# Side-chain preferences at the interface between an antibody Fv and a DUF739 family protein

A glutamine stands where a loop runs into a helix on the target, a DUF739 family protein from Eubacteriales. In the starting antibody Fv, the heavy chain (HC) meets this glutamine and the nearby loops, while the light chain (LC) lies along the helix. Structures and binding outcomes alike are a computer model's predictions, not measurements.

Target sequence: MSNEICFNYDKLKGKIKEKCDTHSNFAKQMGWSTTTMTAKINNSSDFSQSEIFKAVDILGLNTADISTYFFTPKV

Starting Fv: VH: QVQLVQSGAEVKKPGSSVKVSCKASGGTSNEFLLSWVRQAPGQGLEYLGEVFLEFGKANYNKKFKGRVTITADKSTSTAYMELSSLRSEDTAVYYCARMNKLYPEPGKSRDYWGQGTMVTVSS VL: DVVMTQSPLSLPVTLGQPASISCRSSQSLVLPSGNNFLNWFQQRPGQSPRRLIYKGSDRSSGVPDRFSGSGSGTDFTLKISRVEAEDVGVYYCMQVLEEPPTFGQGTKLEIK

The two are predicted to dock like this:
Amino acid sequence: MSNEICFNYDKLKGKIKEKCDTHSNFAKQMGWSTTTMTAKINNSSDFSQSEIFKAVDILGLNTADISTYFFTPKV
Amino acid sequence: QVQLVQSGAEVKKPGSSVKVSCKASGGTSNEFLLSWVRQAPGQGLEYLGEVFLEFGKANYNKKFKGRVTITADKSTSTAYMELSSLRSEDTAVYYCARMNKLYPEPGKSRDYWGQGTMVTVSS
Amino acid sequence: DVVMTQSPLSLPVTLGQPASISCRSSQSLVLPSGNNFLNWFQQRPGQSPRRLIYKGSDRSSGVPDRFSGSGSGTDFTLKISRVEAEDVGVYYCMQVLEEPPTFGQGTKLEIK
């Protein structure tokens, strides 16, 4: 059992491509640097509650989708 | 029904550390996001950070980065907040809270707050 | 950090009269979708805080309908249509859009 769980963001990355075209465009809308963006999707930094709500709004997701996009454990 | 019970009051000297616990019970432990908020006497509210109990993942207010550590023990449904290098301005009531919006369940809009833990920093 | 500014800081009100509390943010809390990231909290004397309003205007469970929230962009208002004795306390606005979440400095409501 690992002390640090990582999440699979493949579906999130796909939605980012669909709605924002690039990770950089999504990061800009989040108010993030490219360093912050990279850290989030590479599991070097976690999404906070506020960041998840903002991302859900930007990407046009439903709140029912949060678990799928942000909390899918990496196998 | 969720209940949050915090550890008791602490009196600390400047430069020391304090660790406050928050035990969640009465709900599913796998769905708890716990936030830590403090309130100095006669002052407003200040956000410290949060932890996902299921995953042990913490996020911090950058103002406290390097001094605050938030952890979780999933097996006991308990979160911990440790604040180091204490100063007199850290004297406050420390609250843990579950804010029911990260995983919206139909018909749920209720928050749960711990009773608060008074931490007094004095020489 | 997003700065949240409340006015007034002290609000004496006659029982049965309306009360209005303003909150201004240093940046918009409403995204183009219309989604609003502004909360209102009440803290009665000696108690833990309690969320009254989320999403700018939605009342939390058990909150009386005399409490209403409104506003958009950077300007938000909490209204109490008829103040009751139990409404005494400090009211805080809170933004949850940007890290870290931040609170206004509070508005102390008192019966005069």

Numbering is sequential along each chain. Antibody residues carry the prefix HC or LC, and unprefixed residues belong to the target. Each mutant is made from, and compared with, the incumbent, meaning the best design so far.

## The helix face from Q49 to K54

The first mutant changes F to L at LC position 37, in CDR-L1, and the predicted effect is negative. LC F37 rests against F53 and K54, where its ring offers a broad surface to another ring and to the lysine's hydrocarbon stem. The smaller leucine may cover this patch less well, but the mutant has no reliable modelled pose to confirm it.

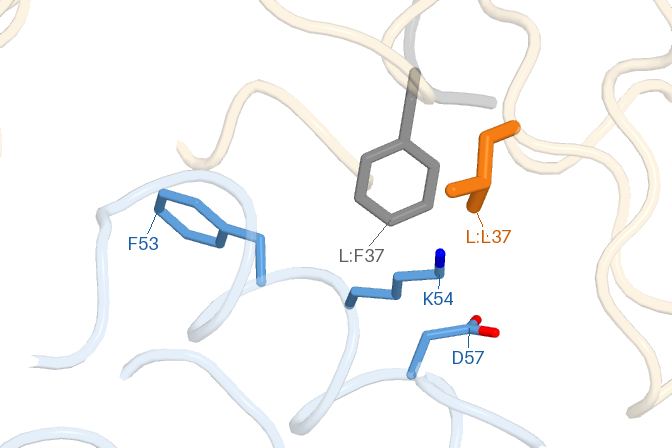
F to L at LC position 37, with the old side chain gray, the new one orange, and target residues F53, K54 and D57 blue. These views use one predicted model apiece and draw its polar contacts as dashes; a bond that most other predictions lack is treated as absent in the text.

Changing K to Y at HC position 101, in CDR-H3, has a large positive predicted effect, and this mutant becomes the incumbent. The lysine only grazes Q49, whereas the tyrosine packs against it and hydrogen-bonds to it through the antibody backbone. Elsewhere, LC E99 stops packing against S48. The gain could come from the new contacts or from removing a charge that has no acidic partner on the target.

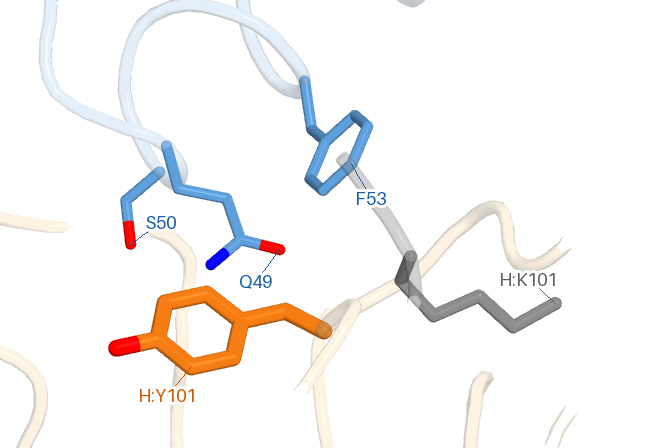
K to Y at HC position 101 near Q49, S50 and F53, with the old binder laid onto the new pose.

For V to S at LC position 96, in CDR-L3, the predicted effect is strongly negative. Both residues hydrogen-bond to S50 through their backbone, so that bond cannot explain the difference. The visible loss is on the other chain, where HC Y103 no longer packs against F53 and T63. The branched, nonpolar valine may help support CDR-H3 in a way that a small polar serine cannot.

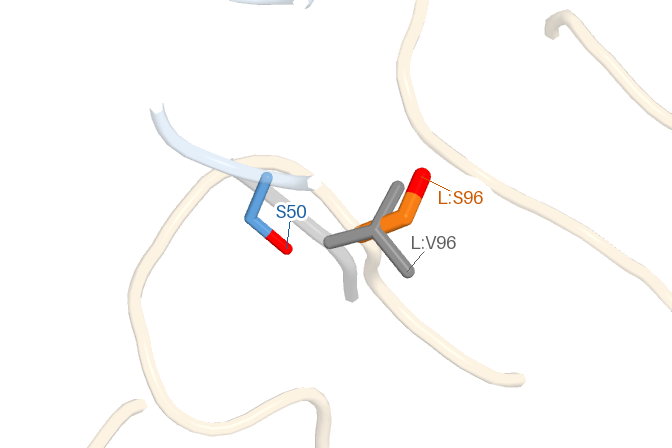
V to S at LC position 96, beside S50.

Y to V at HC position 101 is predicted to be about neutral, so the tyrosine stays. Valine still packs against Q49 but lacks the backbone hydrogen bond, which suggests that neither this bond nor an aromatic ring is essential.

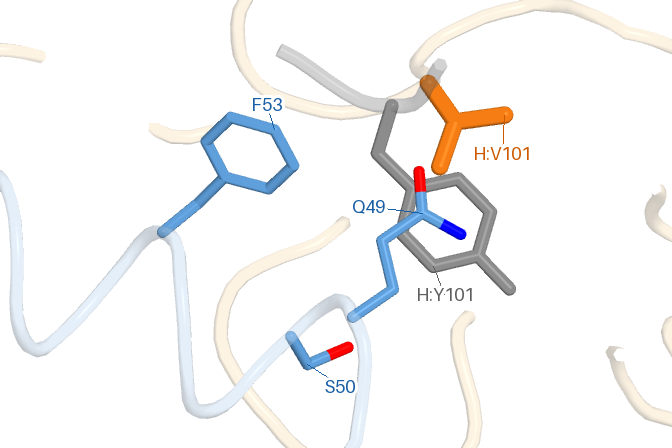
Y to V at HC position 101, with Q49, S50 and F53.

At the same HC position, Y to H leaves the prediction essentially unchanged. Histidine only brushes Q49 and F53, while HC E105 gains a hydrogen bond to T63 and LC E99 packs against S48 and S50. Since tyrosine, valine and histidine fare alike, the earlier gain probably owes most to the removal of lysine.

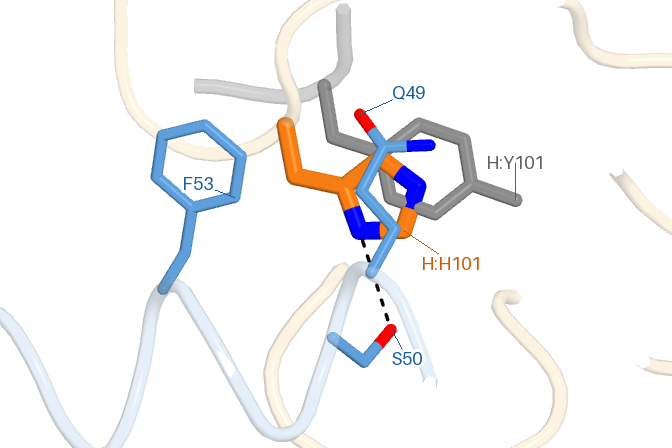
Y to H at HC position 101, with Q49, S50 and F53.

A mutation of L to Q at LC position 97, in CDR-L3, carries a negative predicted effect. Leucine lies against K54, which glutamine scarcely reaches. Lysine is nonpolar for much of its length, so a hydrocarbon neighbour plausibly suits it better here than an amide does.

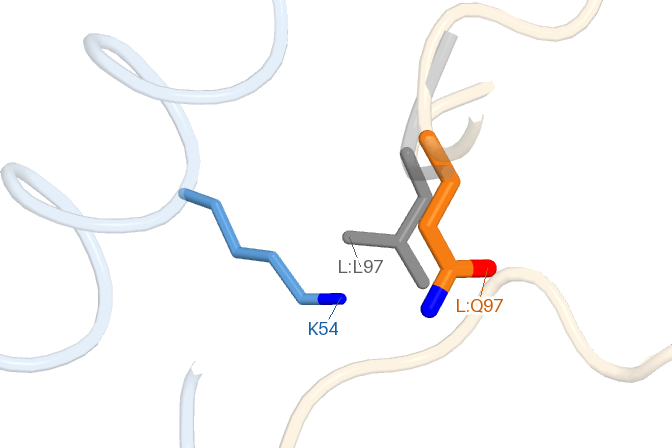
L to Q at LC position 97, beside K54.

## The loops around F53

N to D at HC position 100, in CDR-H3, makes no appreciable predicted difference. Asparagine has only glancing contact with Q49 and F53, and aspartate with Q49 alone. The position seems too loosely engaged for the added charge to matter.

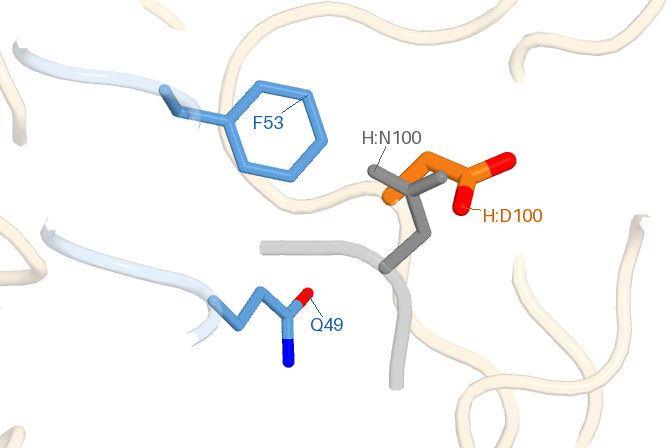
N to D at HC position 100, near Q49 and F53.

With L to Y at HC position 102, in the same loop, the predicted effect is roughly neutral. Tyrosine keeps the leucine's packing against F53 and extends to T63, but HC Y103 loses its packing against both. The neighbours appear to trade the same surface, leaving no net gain.

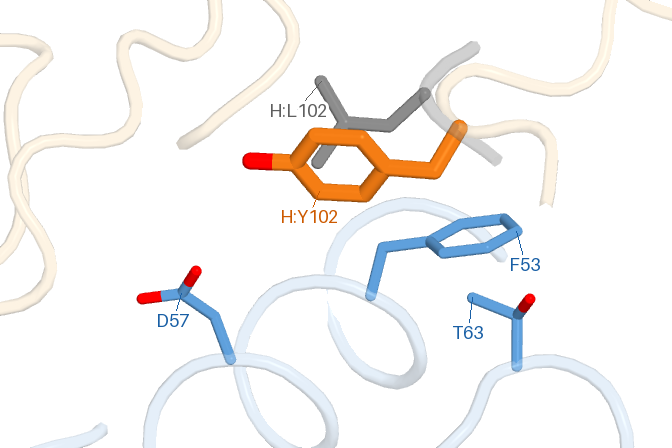
L to Y at HC position 102, with F53, D57 and T63.

L to F at HC position 102 also leaves predicted binding about level. Phenylalanine packs against F53 as leucine does, so several bulky side chains appear to serve. The incumbent keeps its leucine.

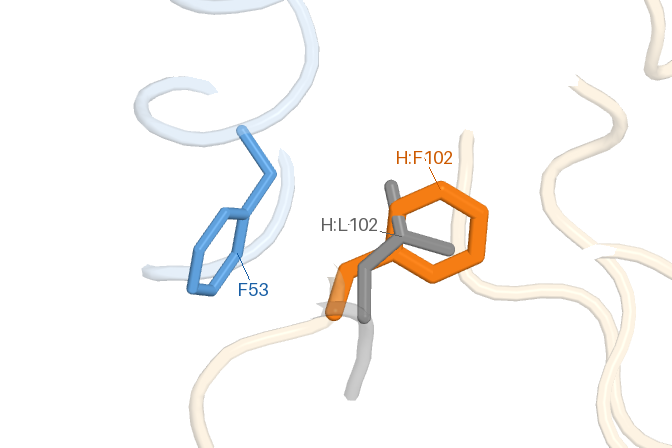
L to F at HC position 102, beside F53.

Back in CDR-L1, F to R at LC position 37 has a negative predicted effect. The incumbent's ring spans F53, K54 and D57, while arginine merely skims F53. The backbone bond from LC V96 to S50 also disappears, although LC E99 regains packing against S48. With leucine and arginine both falling short, the likely requirement is a flat, nonpolar ring.

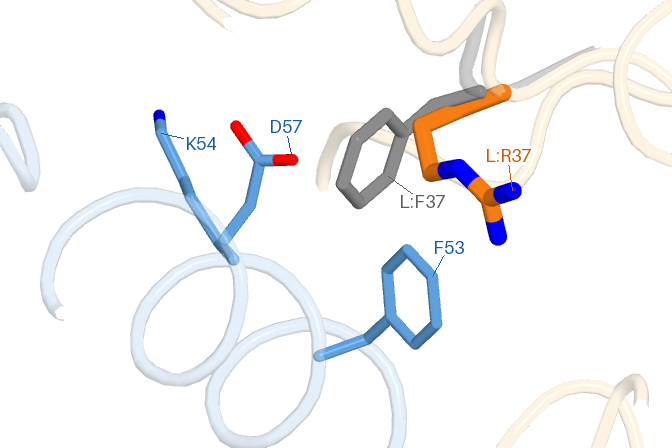
F to R at LC position 37, with F53, K54 and D57.

## The start of the helix, around S48 and Q49

For E to D at LC position 99, in CDR-L3, the predicted effect is positive, making this the new incumbent. Glutamate hydrogen-bonds to S48 and packs against E51, whereas aspartate bonds to both S48 and S50. Its charge sits close to the like charge of E51, but the shorter, less flexible side chain may fit the serines well enough to outweigh that repulsion.

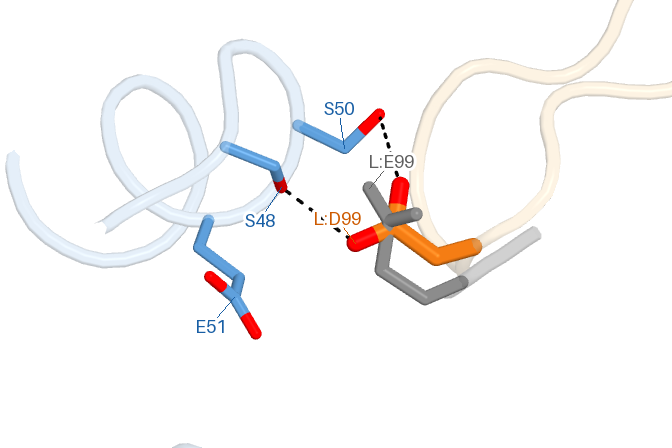
E to D at LC position 99, with S48, S50 and E51.

E to L at HC position 50, in CDR-H2, is strongly negative in the prediction. Glutamate accepts a hydrogen bond from the backbone of Q49, while leucine can only pack against that residue. The bonds from HC K57 to the I5 backbone and from LC V96 to S50 are lost too, and new packing of HC Y103 against D57 does not compensate. Backbone amides at the start of a helix lack partners within it, which may explain why a carboxylate suits this spot.

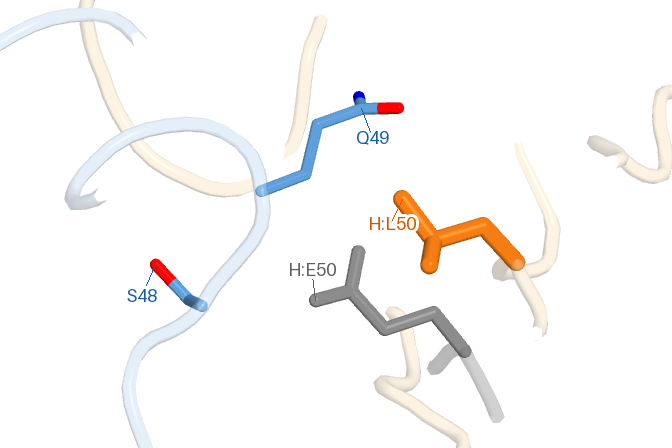
E to L at HC position 50, near S48 and Q49.

The prediction hardly moves with N to V at HC position 100. In this incumbent the asparagine has no consistent target contact. Valine packs against F53, and HC Y101 gains contact with S50, yet these additions bring no evident benefit, so the mutation is not kept.

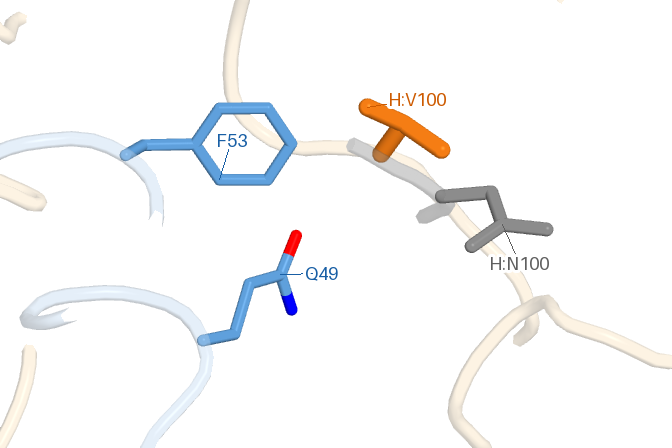
N to V at HC position 100, near Q49 and F53.

Changing L to F at HC position 33, in CDR-H1, gives a positive predicted effect, and the mutant takes over as incumbent. Leucine packs against Q49 alone, while phenylalanine also reaches I52 and F71. HC F55 gains packing against P73, and HC Y101 against S50. The larger ring probably fills a hydrophobic space between the helix and the target's C-terminal loop.

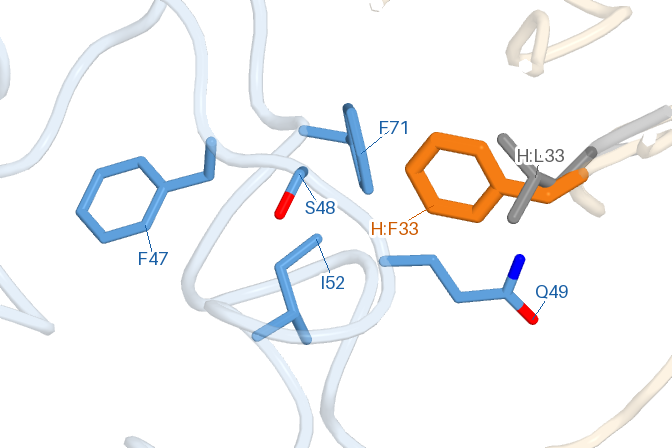
L to F at HC position 33, with F47, S48, Q49, I52 and F71.

E to K at HC position 50 has a large negative predicted effect. In the incumbent, glutamate packs against Q49 and hydrogen-bonds to both its backbone and its side chain. The lysine mutant cannot be placed with confidence, so its contacts are unknown. Like leucine, however, lysine cannot accept a hydrogen bond with its side chain, a plausible common cause.

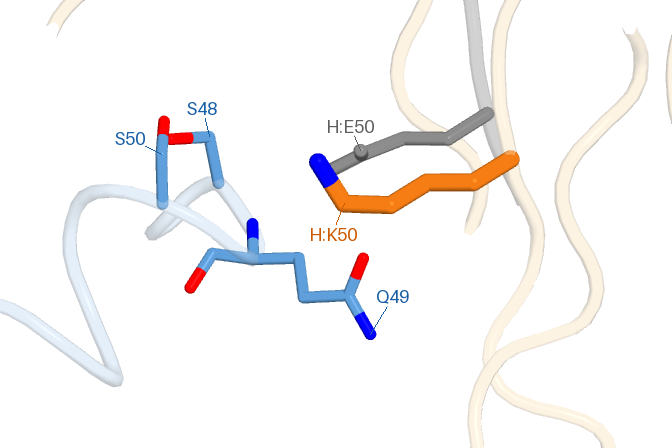
E to K at HC position 50, with S48, Q49 and S50.

## The interface as a whole

The best design carries K to Y at HC position 101, E to D at LC position 99 and L to F at HC position 33. Its predicted binding is far better than that of the starting Fv, and its interface is modelled with confidence.

Final Fv: VH: QVQLVQSGAEVKKPGSSVKVSCKASGGTSNEFFLSWVRQAPGQGLEYLGEVFLEFGKANYNKKFKGRVTITADKSTSTAYMELSSLRSEDTAVYYCARMNYLYPEPGKSRDYWGQGTMVTVSS VL: DVVMTQSPLSLPVTLGQPASISCRSSQSLVLPSGNNFLNWFQQRPGQSPRRLIYKGSDRSSGVPDRFSGSGSGTDFTLKISRVEAEDVGVYYCMQVLEDPPTFGQGTKLEIK

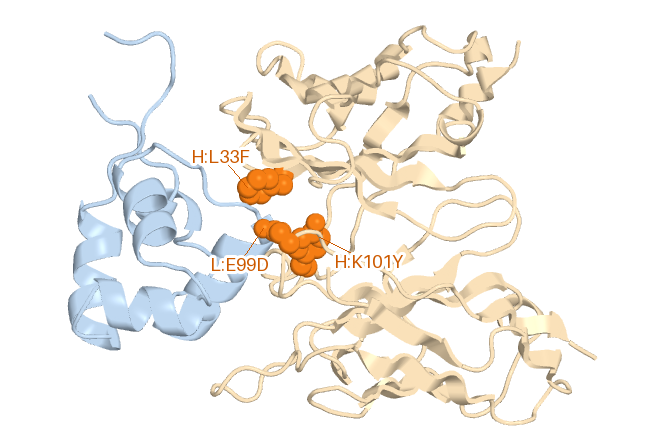
The final complex, with the target pale blue, the Fv pale orange and the side chains that differ from the start as orange spheres.

Around Q49, the predictions favor glutamate at HC position 50 as a hydrogen-bond acceptor, phenylalanine at HC position 33 to reach I52 and F71, and a short acid at LC position 99 beside S48. HC position 101 accepts tyrosine, valine or histidine, and HC positions 100 and 102 tolerate the alternatives tried.

Along the helix, they favor an aromatic ring at LC position 37 over F53 and K54, leucine at LC position 97 against K54, and valine at LC position 96, perhaps as support for HC Y103. The modelled interface also uses residues that no mutant tests. HC F52 and HC F55 cover hydrophobic loop residues, HC K57 and LC E98 form salt bridges with D46 and K54 respectively, and LC S33, LC N35 and HC Y103 hydrogen-bond to D57.

The predictions disfavor lysine near Q49 at HC position 50 or 101, leucine in place of HC E50, leucine or arginine in place of the LC F37 ring, and the polar replacements tried for LC V96 and LC L97.